# Designing a minibinder for a YqaJ domain protein

The target is a bacterial YqaJ viral recombinase domain-containing protein.

Target sequence: MIRNQDRSGWFGASDTAMVMGNWTTQTFRSWWLVKLGTISEHFSTRAMEMGNLFEIPIIHAIEALEGRRIKLGKHPIYLPRYRIRANYDGLCSTLIEIKTTKKMFKKVPKGYWQQCQVLMFAARRKLTELYAYELNDFDYEAPYFPEIDPGRLHRFEIAYDDAFIHSDYLPRVEILARALRERRYPIAPD

Starting binder: MKTVYDLTDDQFARVVRRAKRRGYTNEELAKRFGLPVDAFNPYSADDDDNGDDGLSDEEFYALLRN

Structure prediction before any mutation:
């Protein structure tokens, strides 16, 4: 932000719903203006703050529980051709993704599935281990230096879907990357 | 004229490794490519580099001038 002379943004894994969605909506238009650098959008929700505070403690708990080492995602993977900036949580032979939630899900939401596909593409991994941690009210009241309860940690496996990436995602994100470089509004492929 | 955005992801990685073998720092590459400095962290001069980037020296240095 401070050194942003080119106000153009990068497409993160969390942006995949916009990439795959309807490009004519007002929501997309606002998002696109942020990517162009025309407007700034800086806010943090309490949910995002909780995810940031719990991520490393959860990874450390997984390492202890499973007797394994997970490389923390300190530096994003940049793919300039696609204007992708992939922020992964942890990496080993698999991709490690951490989600915190107040309402536990029974199956991986489509949006999380899609995000993990893009992360696996960037990180060159074929499997994501998604760990979802169920936050309670005490976590929100005392979120610092959390003690992770293994009983509230749920593991899901997500296999890399090459067809989704190459047939669905990359054709769309490539159009967006080009439109961003040319500083214009994109037109959906049909 | 070819730019960094025209490279495949594999070519980009190989170009960065080549530049680092020739003494370019992450800061110099960030300035020359117009990319964030942390974009170059994954690549080192001494990585296992069995592939070449497919660029002549002229093409390679042309990328660094932009």
């Amino acid at each position: 932000m401070i050194r942003n002379q080119d106000r153009s943004g990068w497409f993160g894994a969390s942006d995949t719903a916009m990439v795959m969605g309807n490009w004519t909506t007002q929501t997309f238009r606002s998002w696109w203006l942020v990517k162009l650098g025309t407007i700034s959008e800086h806010f943090s929700t309490r949910a995002m703050e909780m995810g940031n505070l719990f991520e490393i403690p959860i990874i450390h708990a997984i390492e202890a529980l499973e007797g394994r080492r997970i490389k923390l995602g300190k530096h994003p993977i940049y793919l300039p051709r696609y204007r992708i900036r992939a922020n992964y949580d942890g990496l080993c032979s698999t991709l490690i993704e951490i989600k915190t939630t107040k309402k536990m899900f029974k199956k991986v939401p489509k949006g999380y599935w899609q995000q993990c596909q893009v992360l696996m593409f960037a990180a060159r991994r074929k499997l994501t281990e998604l760990y979802a941690y169920e936050l309670n009210d005490f976590d929100y009241e005392a979120p610092y230096f959390p003690e992770i309860d293994p009983g509230r940690l749920h593991r899901f496996e997500i296999a890399y879907d090459d067809a989704f990436i190459h047939s669905d995602y990359l054709p769309r994100v490539e159009i967006l990357a080009r439109a961003l470089r040319e500083r214009r509004y994109p037109i959906a492929p049909d | 004229m070819k730019t960094v955005y025209d490279l495949t992801d594999d070519q980009f990685a190989r170009v960065v490794r080549r530049a680092k073998r020739r003494g370019y720092t992450n800061e110099e590459l960030a300035k020359r490519f117009g990319l964030p400095v942390d974009a170059f962290n994954p690549y080192s001069a001494d990585d296992d580099d069995n592939g070449d980037d497919g660029l002549s020296d002229e093409e390679f240095y042309a990328l660094l001038r932009n």

All structures and binding effects described here are predicted by computation, not measured.

## Contacts around the target's Pro80

Step 1 makes the binder replacements p.Phe12Val, p.Val37Lys and p.Ala39Met, and is expected to give a weaker binder. Phe12 lies against the target's Pro80, a contact the shorter valine loses. Met39 keeps alanine's contact with target Tyr78 and adds Pro80, apparently without compensating. Position 37 makes no lasting contact either way.

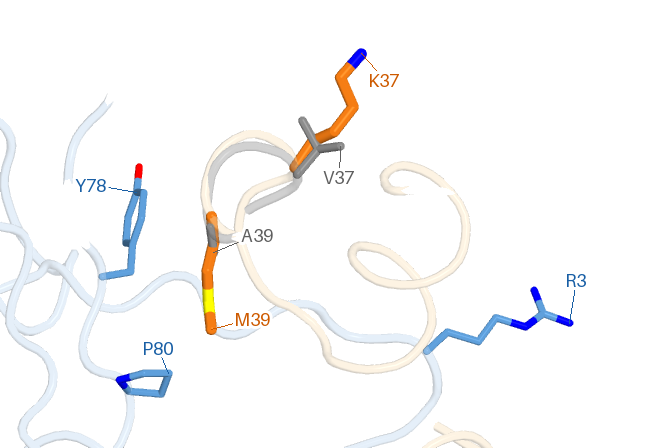
Binder replacements p.Ala39Met and p.Val37Lys with target Arg3, Tyr78 and Pro80; old side chains are gray, new ones orange and target residues blue. The close-ups each come from a single predicted structure, whose polar contacts are dashed; the text counts only contacts that most of the models share.

Step 2 combines p.Tyr5Ile, p.Phe12Ile and p.Asn41Leu; a much weaker binder is expected. The variant has no reliable placement on the target. It gives up both aromatic rings touching target Pro80, plus Asn41's hydrogen bond to target His75. Aromatic faces pack well against proline, so losing them may matter.

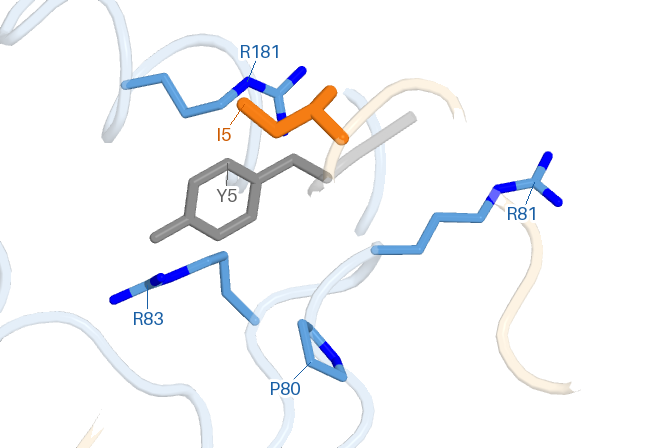
Replacement p.Tyr5Ile with target Pro80, Arg81, Arg83 and Arg181.

With p.Leu7Val and p.Leu35Val, step 3 is expected to be a far weaker binder, again without a trustworthy binding position. Leu7 only grazes target Arg81, whereas Leu35 rests against target Trp10 and Pro80. Shortening Leu35 is the likelier cost.

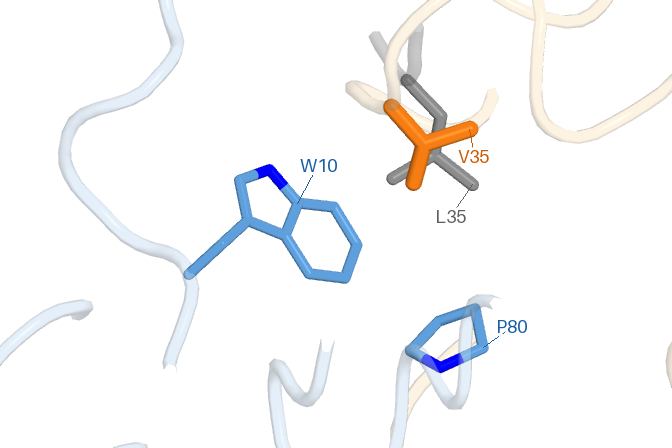
Replacement p.Leu35Val with target Trp10 and Pro80.

## Helix 1 and the target's arginines

Step 4, p.Tyr5Met with p.Asp10Lys, is expected to be a weaker binder. Methionine keeps tyrosine's contact with target Arg181 but loses Pro80. Lysine reverses the charge in helix 1, removing Asp10's salt bridge to target Arg124. The binder shifts, bringing its Tyr43 onto target Ile77 and breaking the backbone hydrogen bond from its Asp6 to target Arg81.

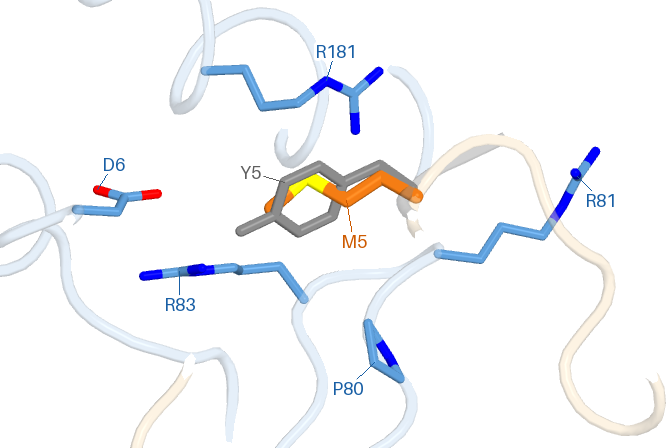
Replacement p.Tyr5Met with target Asp6, Pro80, Arg81, Arg83 and Arg181.

Step 5 introduces p.Leu7Val, p.Asp9Thr and p.Asn41Asp, and a weaker binder is the expectation. Asp9 touches target Leu79 and Tyr82; threonine retains only Leu79, a possible cause. Asp41 preserves the hydrogen bond to target His75, and Val7 still brushes target Arg81. A bound arrangement survives with Val7, adding suspicion to Val35 in step 3.

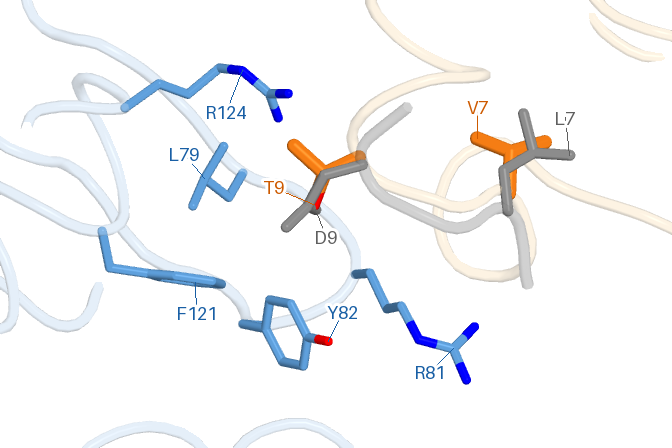
Replacements p.Asp9Thr and p.Leu7Val with target Leu79, Arg81, Tyr82, Phe121 and Arg124.

The pair p.Asp10Gly and p.Leu35Ile in step 6 is also expected to make a weaker binder. Glycine cannot form the salt bridge to target Arg124, and Ile35 holds target Trp10 but not Pro80. The binder moves and loses its Asp6 bond to target Arg81, as in step 4, suggesting that Asp10 helps fix its position.

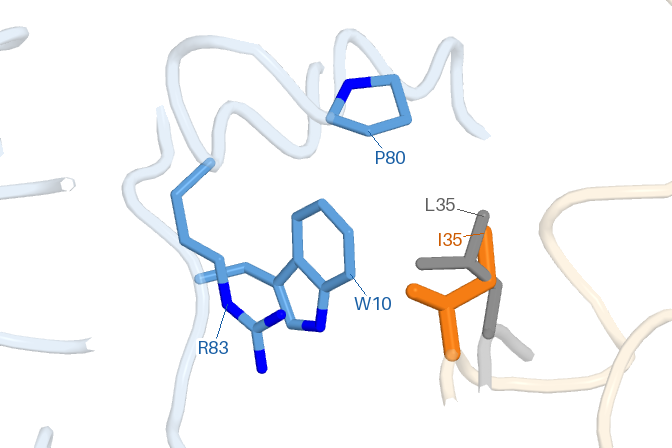
Replacement p.Leu35Ile with target Trp10, Pro80 and Arg83.

## Helices 2 to 4 and the target's His75

Step 7 brings p.Asn41His and p.Pro42Leu, and is expected to yield a stronger binder. His41, in helix 3, still touches target His75 but lacks asparagine's hydrogen bond, and binder Asp38 loses its bond to target Tyr78. Where Pro42 has no persistent partner, leucine reaches target Ile77. This new hydrophobic contact plausibly outweighs the losses. The variant becomes the parent sequence.

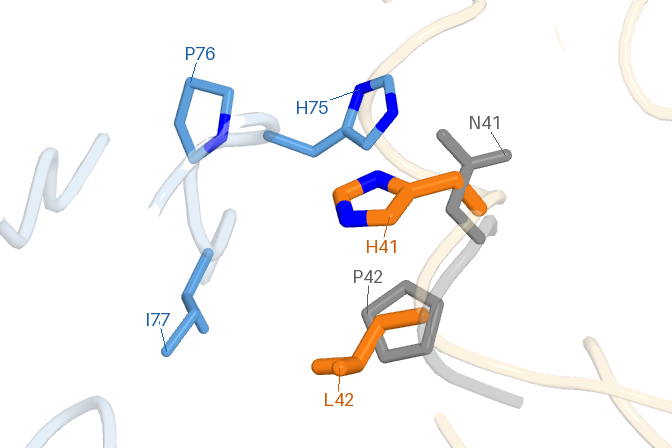
Replacements p.Asn41His and p.Pro42Leu with target His75, Pro76 and Ile77.

Step 8 tests p.Lys31Gln in helix 2 and p.Leu64Ala in helix 4; the result is expected to be a weaker binder. Neither position holds a steady target contact before or after, so the contacts offer no explanation.

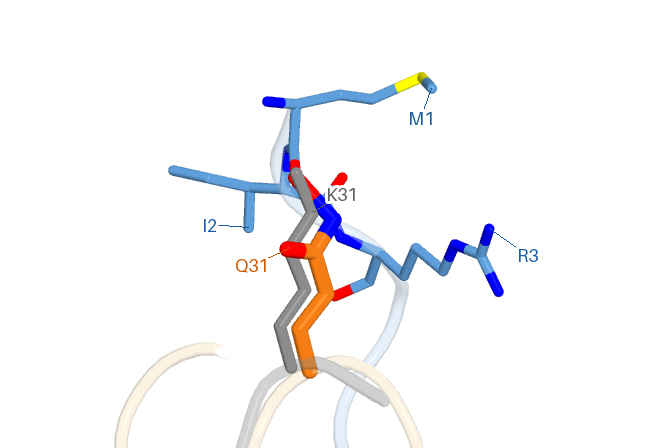
Replacement p.Lys31Gln with target Met1, Ile2 and Arg3.

## The surface from target Tyr78 to Arg83

In step 9, p.Tyr5Leu and p.Phe12Met give what is expected to be a much weaker binder, with no dependable placement. In the current parent sequence, Tyr5 hydrogen-bonds to the target's Asp6 and Arg83 and lies against its Pro80 and Arg181. Leucine cannot supply those side-chain bonds, and methionine lacks Phe12's flat face for Pro80. Hydrophobicity alone seems insufficient.

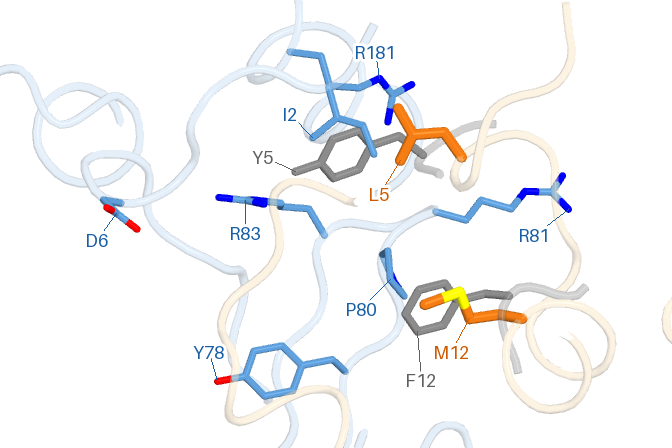
Replacements p.Tyr5Leu and p.Phe12Met with target Ile2, Asp6, Tyr78, Pro80, Arg81, Arg83 and Arg181.

Step 10 pairs p.Tyr5Lys with p.Pro36Ile and is likewise expected to be a far weaker binder. Its position on the target is uncertain. Lysine would put positive charge among target arginines, while isoleucine displaces a rigid loop proline that contacts target Trp10 and Tyr78. Either could be responsible.

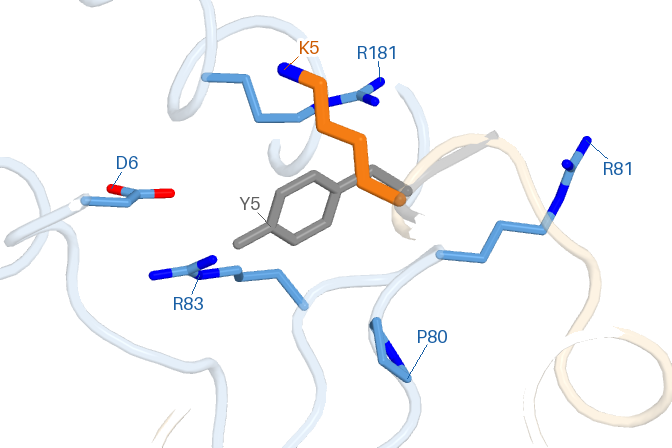
Replacement p.Tyr5Lys, laid onto the parent sequence's pose, with target Asp6, Pro80, Arg81, Arg83 and Arg181.

For step 11, p.Pro36Met with p.Asp38Ala, a much weaker binder is expected. No convincing complex emerges. Besides losing Pro36's ring beside two target aromatics, the variant drops the carboxylate of Asp38, a residue that hydrogen-bonds to target His75 and touches Tyr78.

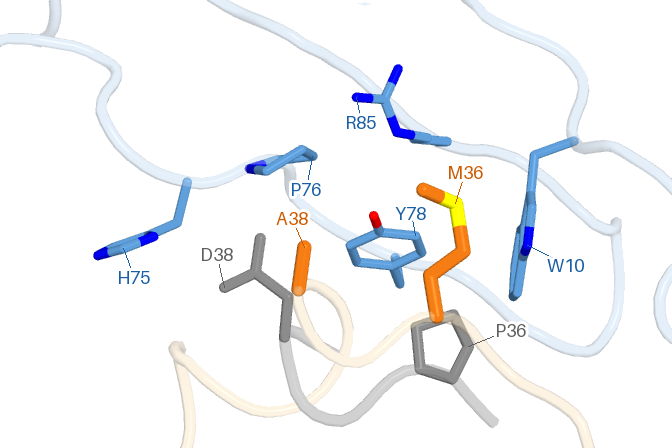
Replacements p.Pro36Met and p.Asp38Ala with target Trp10, His75, Pro76, Tyr78 and Arg85.

Step 12 makes p.Val4Met and p.Phe12Gly, and is expected to produce a far weaker binder that cannot be placed with confidence. Val4 has only marginal contact with target Pro80. Glycine removes Phe12's entire ring from that same residue and may destabilize helix 1, making it the stronger suspect.

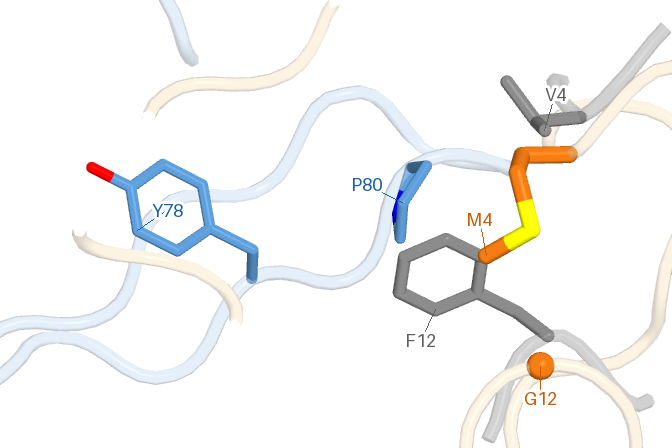
Replacements p.Phe12Gly and p.Val4Met with target Tyr78 and Pro80.

## The binder's loops and the target's Arg181

Step 13 carries p.Tyr5Arg, p.Asp10Pro and p.Asn66Ser; this is expected to be a much weaker binder. Arg5 loses tyrosine's hydrogen bonds and Pro80 contact and sits against target Arg181, where like charges probably repel. Pro10 forfeits the bridge to target Arg124, and Ser66 lacks Asn66's backbone hydrogen bond to target Arg3. The binder shifts, and its Asp6 again releases target Arg81.

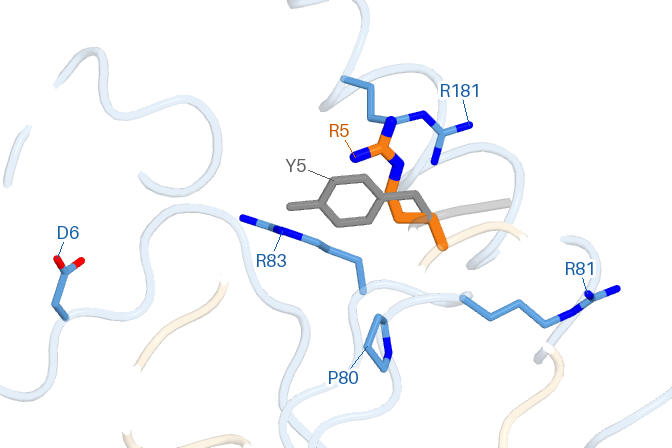
Replacement p.Tyr5Arg with target Asp6, Pro80, Arg81, Arg83 and Arg181.

With p.Leu35Ile and p.His41Glu, step 14 is expected to be a stronger binder. Both positions keep their partners, target Trp10 and His75 respectively. Elsewhere, binder Thr3 and Asp38 gain hydrogen bonds to target Arg181 and Tyr78, and Leu42 reaches His75. Binder Tyr5 loses its Arg83 bond and Arg181 contact, and binder Asp6 its Arg81 bond. These trades do not clearly explain the gain, but Ile35's presence points toward Gly10 as the problem in step 6. Both replacements enter the parent sequence.

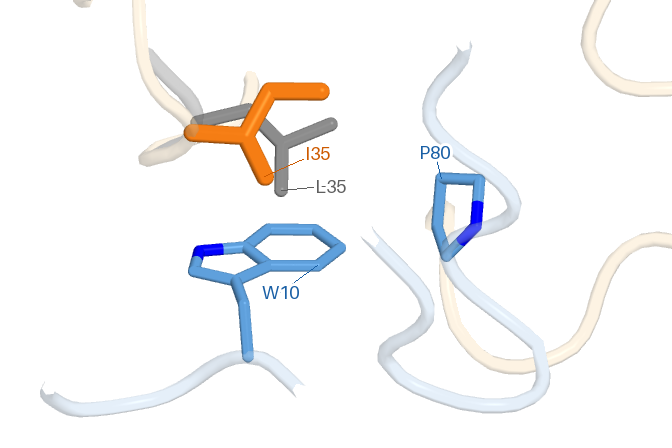
Replacement p.Leu35Ile with target Trp10 and Pro80.

Step 15 applies p.Tyr5Glu, p.Leu7Lys and p.Asp10Glu, and a far weaker binder is expected. It finds no reliable bound position. Glutamate removes Tyr5's ring from target Pro80 and Arg83, Lys7 would bring positive charge near target Arg81, and the longer Glu10 might fit target Arg124 less well.

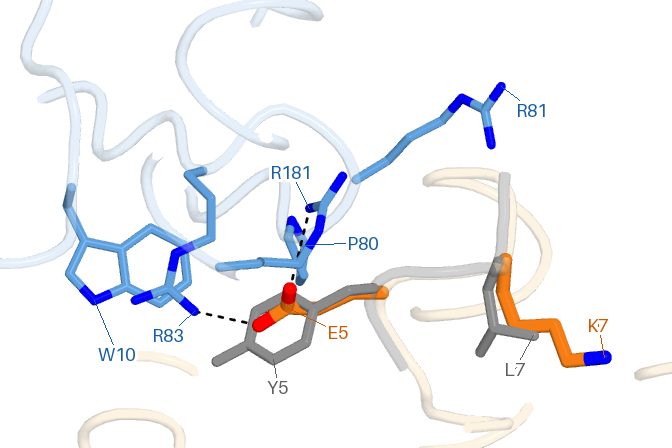
Replacements p.Tyr5Glu and p.Leu7Lys with target Trp10, Pro80, Arg81, Arg83 and Arg181.

Step 16 joins p.Thr3Asp, p.Asp9Pro and p.Phe33Leu, and is expected to give a stronger binder. Asp3 turns threonine's hydrogen bond with target Arg181 into a salt bridge, while binder Asp6 loses its own bridge there. Pro9 keeps aspartate's contacts with target Leu79 and Tyr82, and its nonpolar ring may suit them better. Position 33 remains without a steady partner. Binder Tyr5 regains its Arg83 bond and Arg181 contact, and Val4 settles on target Pro80. All three replacements are kept, with no way to divide the credit.

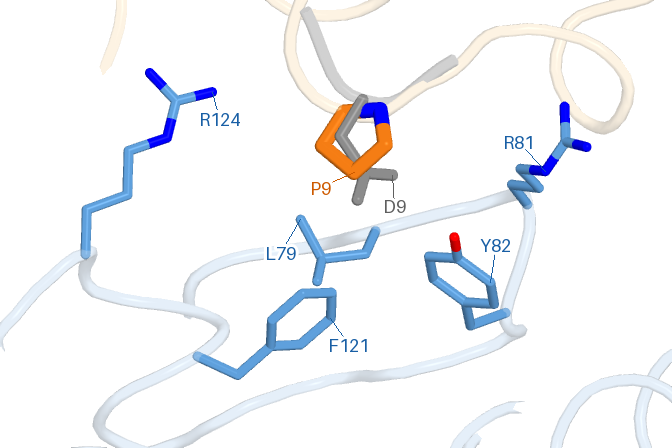
Replacement p.Asp9Pro with target Leu79, Arg81, Tyr82, Phe121 and Arg124.

## What the target wants

The best design comes from step 16. It has a confidently modelled interface and is expected to be a much stronger binder than the starting sequence.

Final binder: MKDVYDLTPDQFARVVRRAKRRGYTNEELAKRLGIPVDAFELYSADDDDNGDDGLSDEEFYALLRN

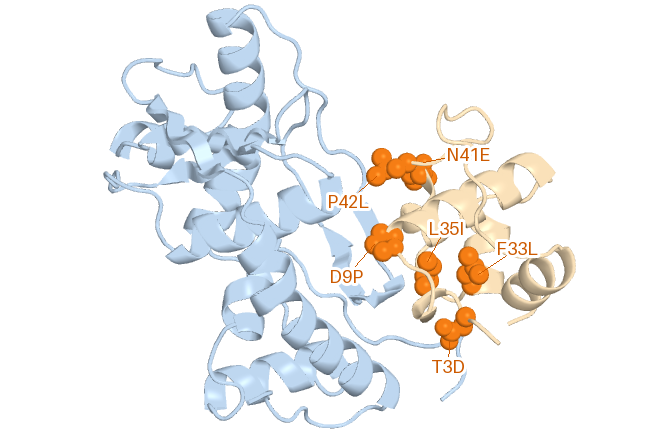
The final complex, with the target pale blue, the binder pale orange and side chains that differ from the start as orange spheres.

The predictions favor aromatic rings at binder positions 5 and 12, both against target Pro80, with Tyr5 also hydrogen-bonding to Arg83. They favor aspartates at 3, 10 and 38, paired with target Arg181, Arg124 and Arg85. Nonpolar side chains cover the remaining patches: Pro9 on target Leu79 and Tyr82, Ile35 and Pro36 on Trp10, Pro36 and Ala39 on Tyr78, and Leu42 on Ile77 and His75. Binder position 41 accommodates several polar residues beside His75, with glutamate in the best design.

The predictions argue against positive charge near the target's arginines and against shortening binder position 35 to valine. Every variant replacing binder Tyr5, Asp10, Phe12 or Pro36 is expected to be a weaker binder, so these are worth preserving, although none was changed alone.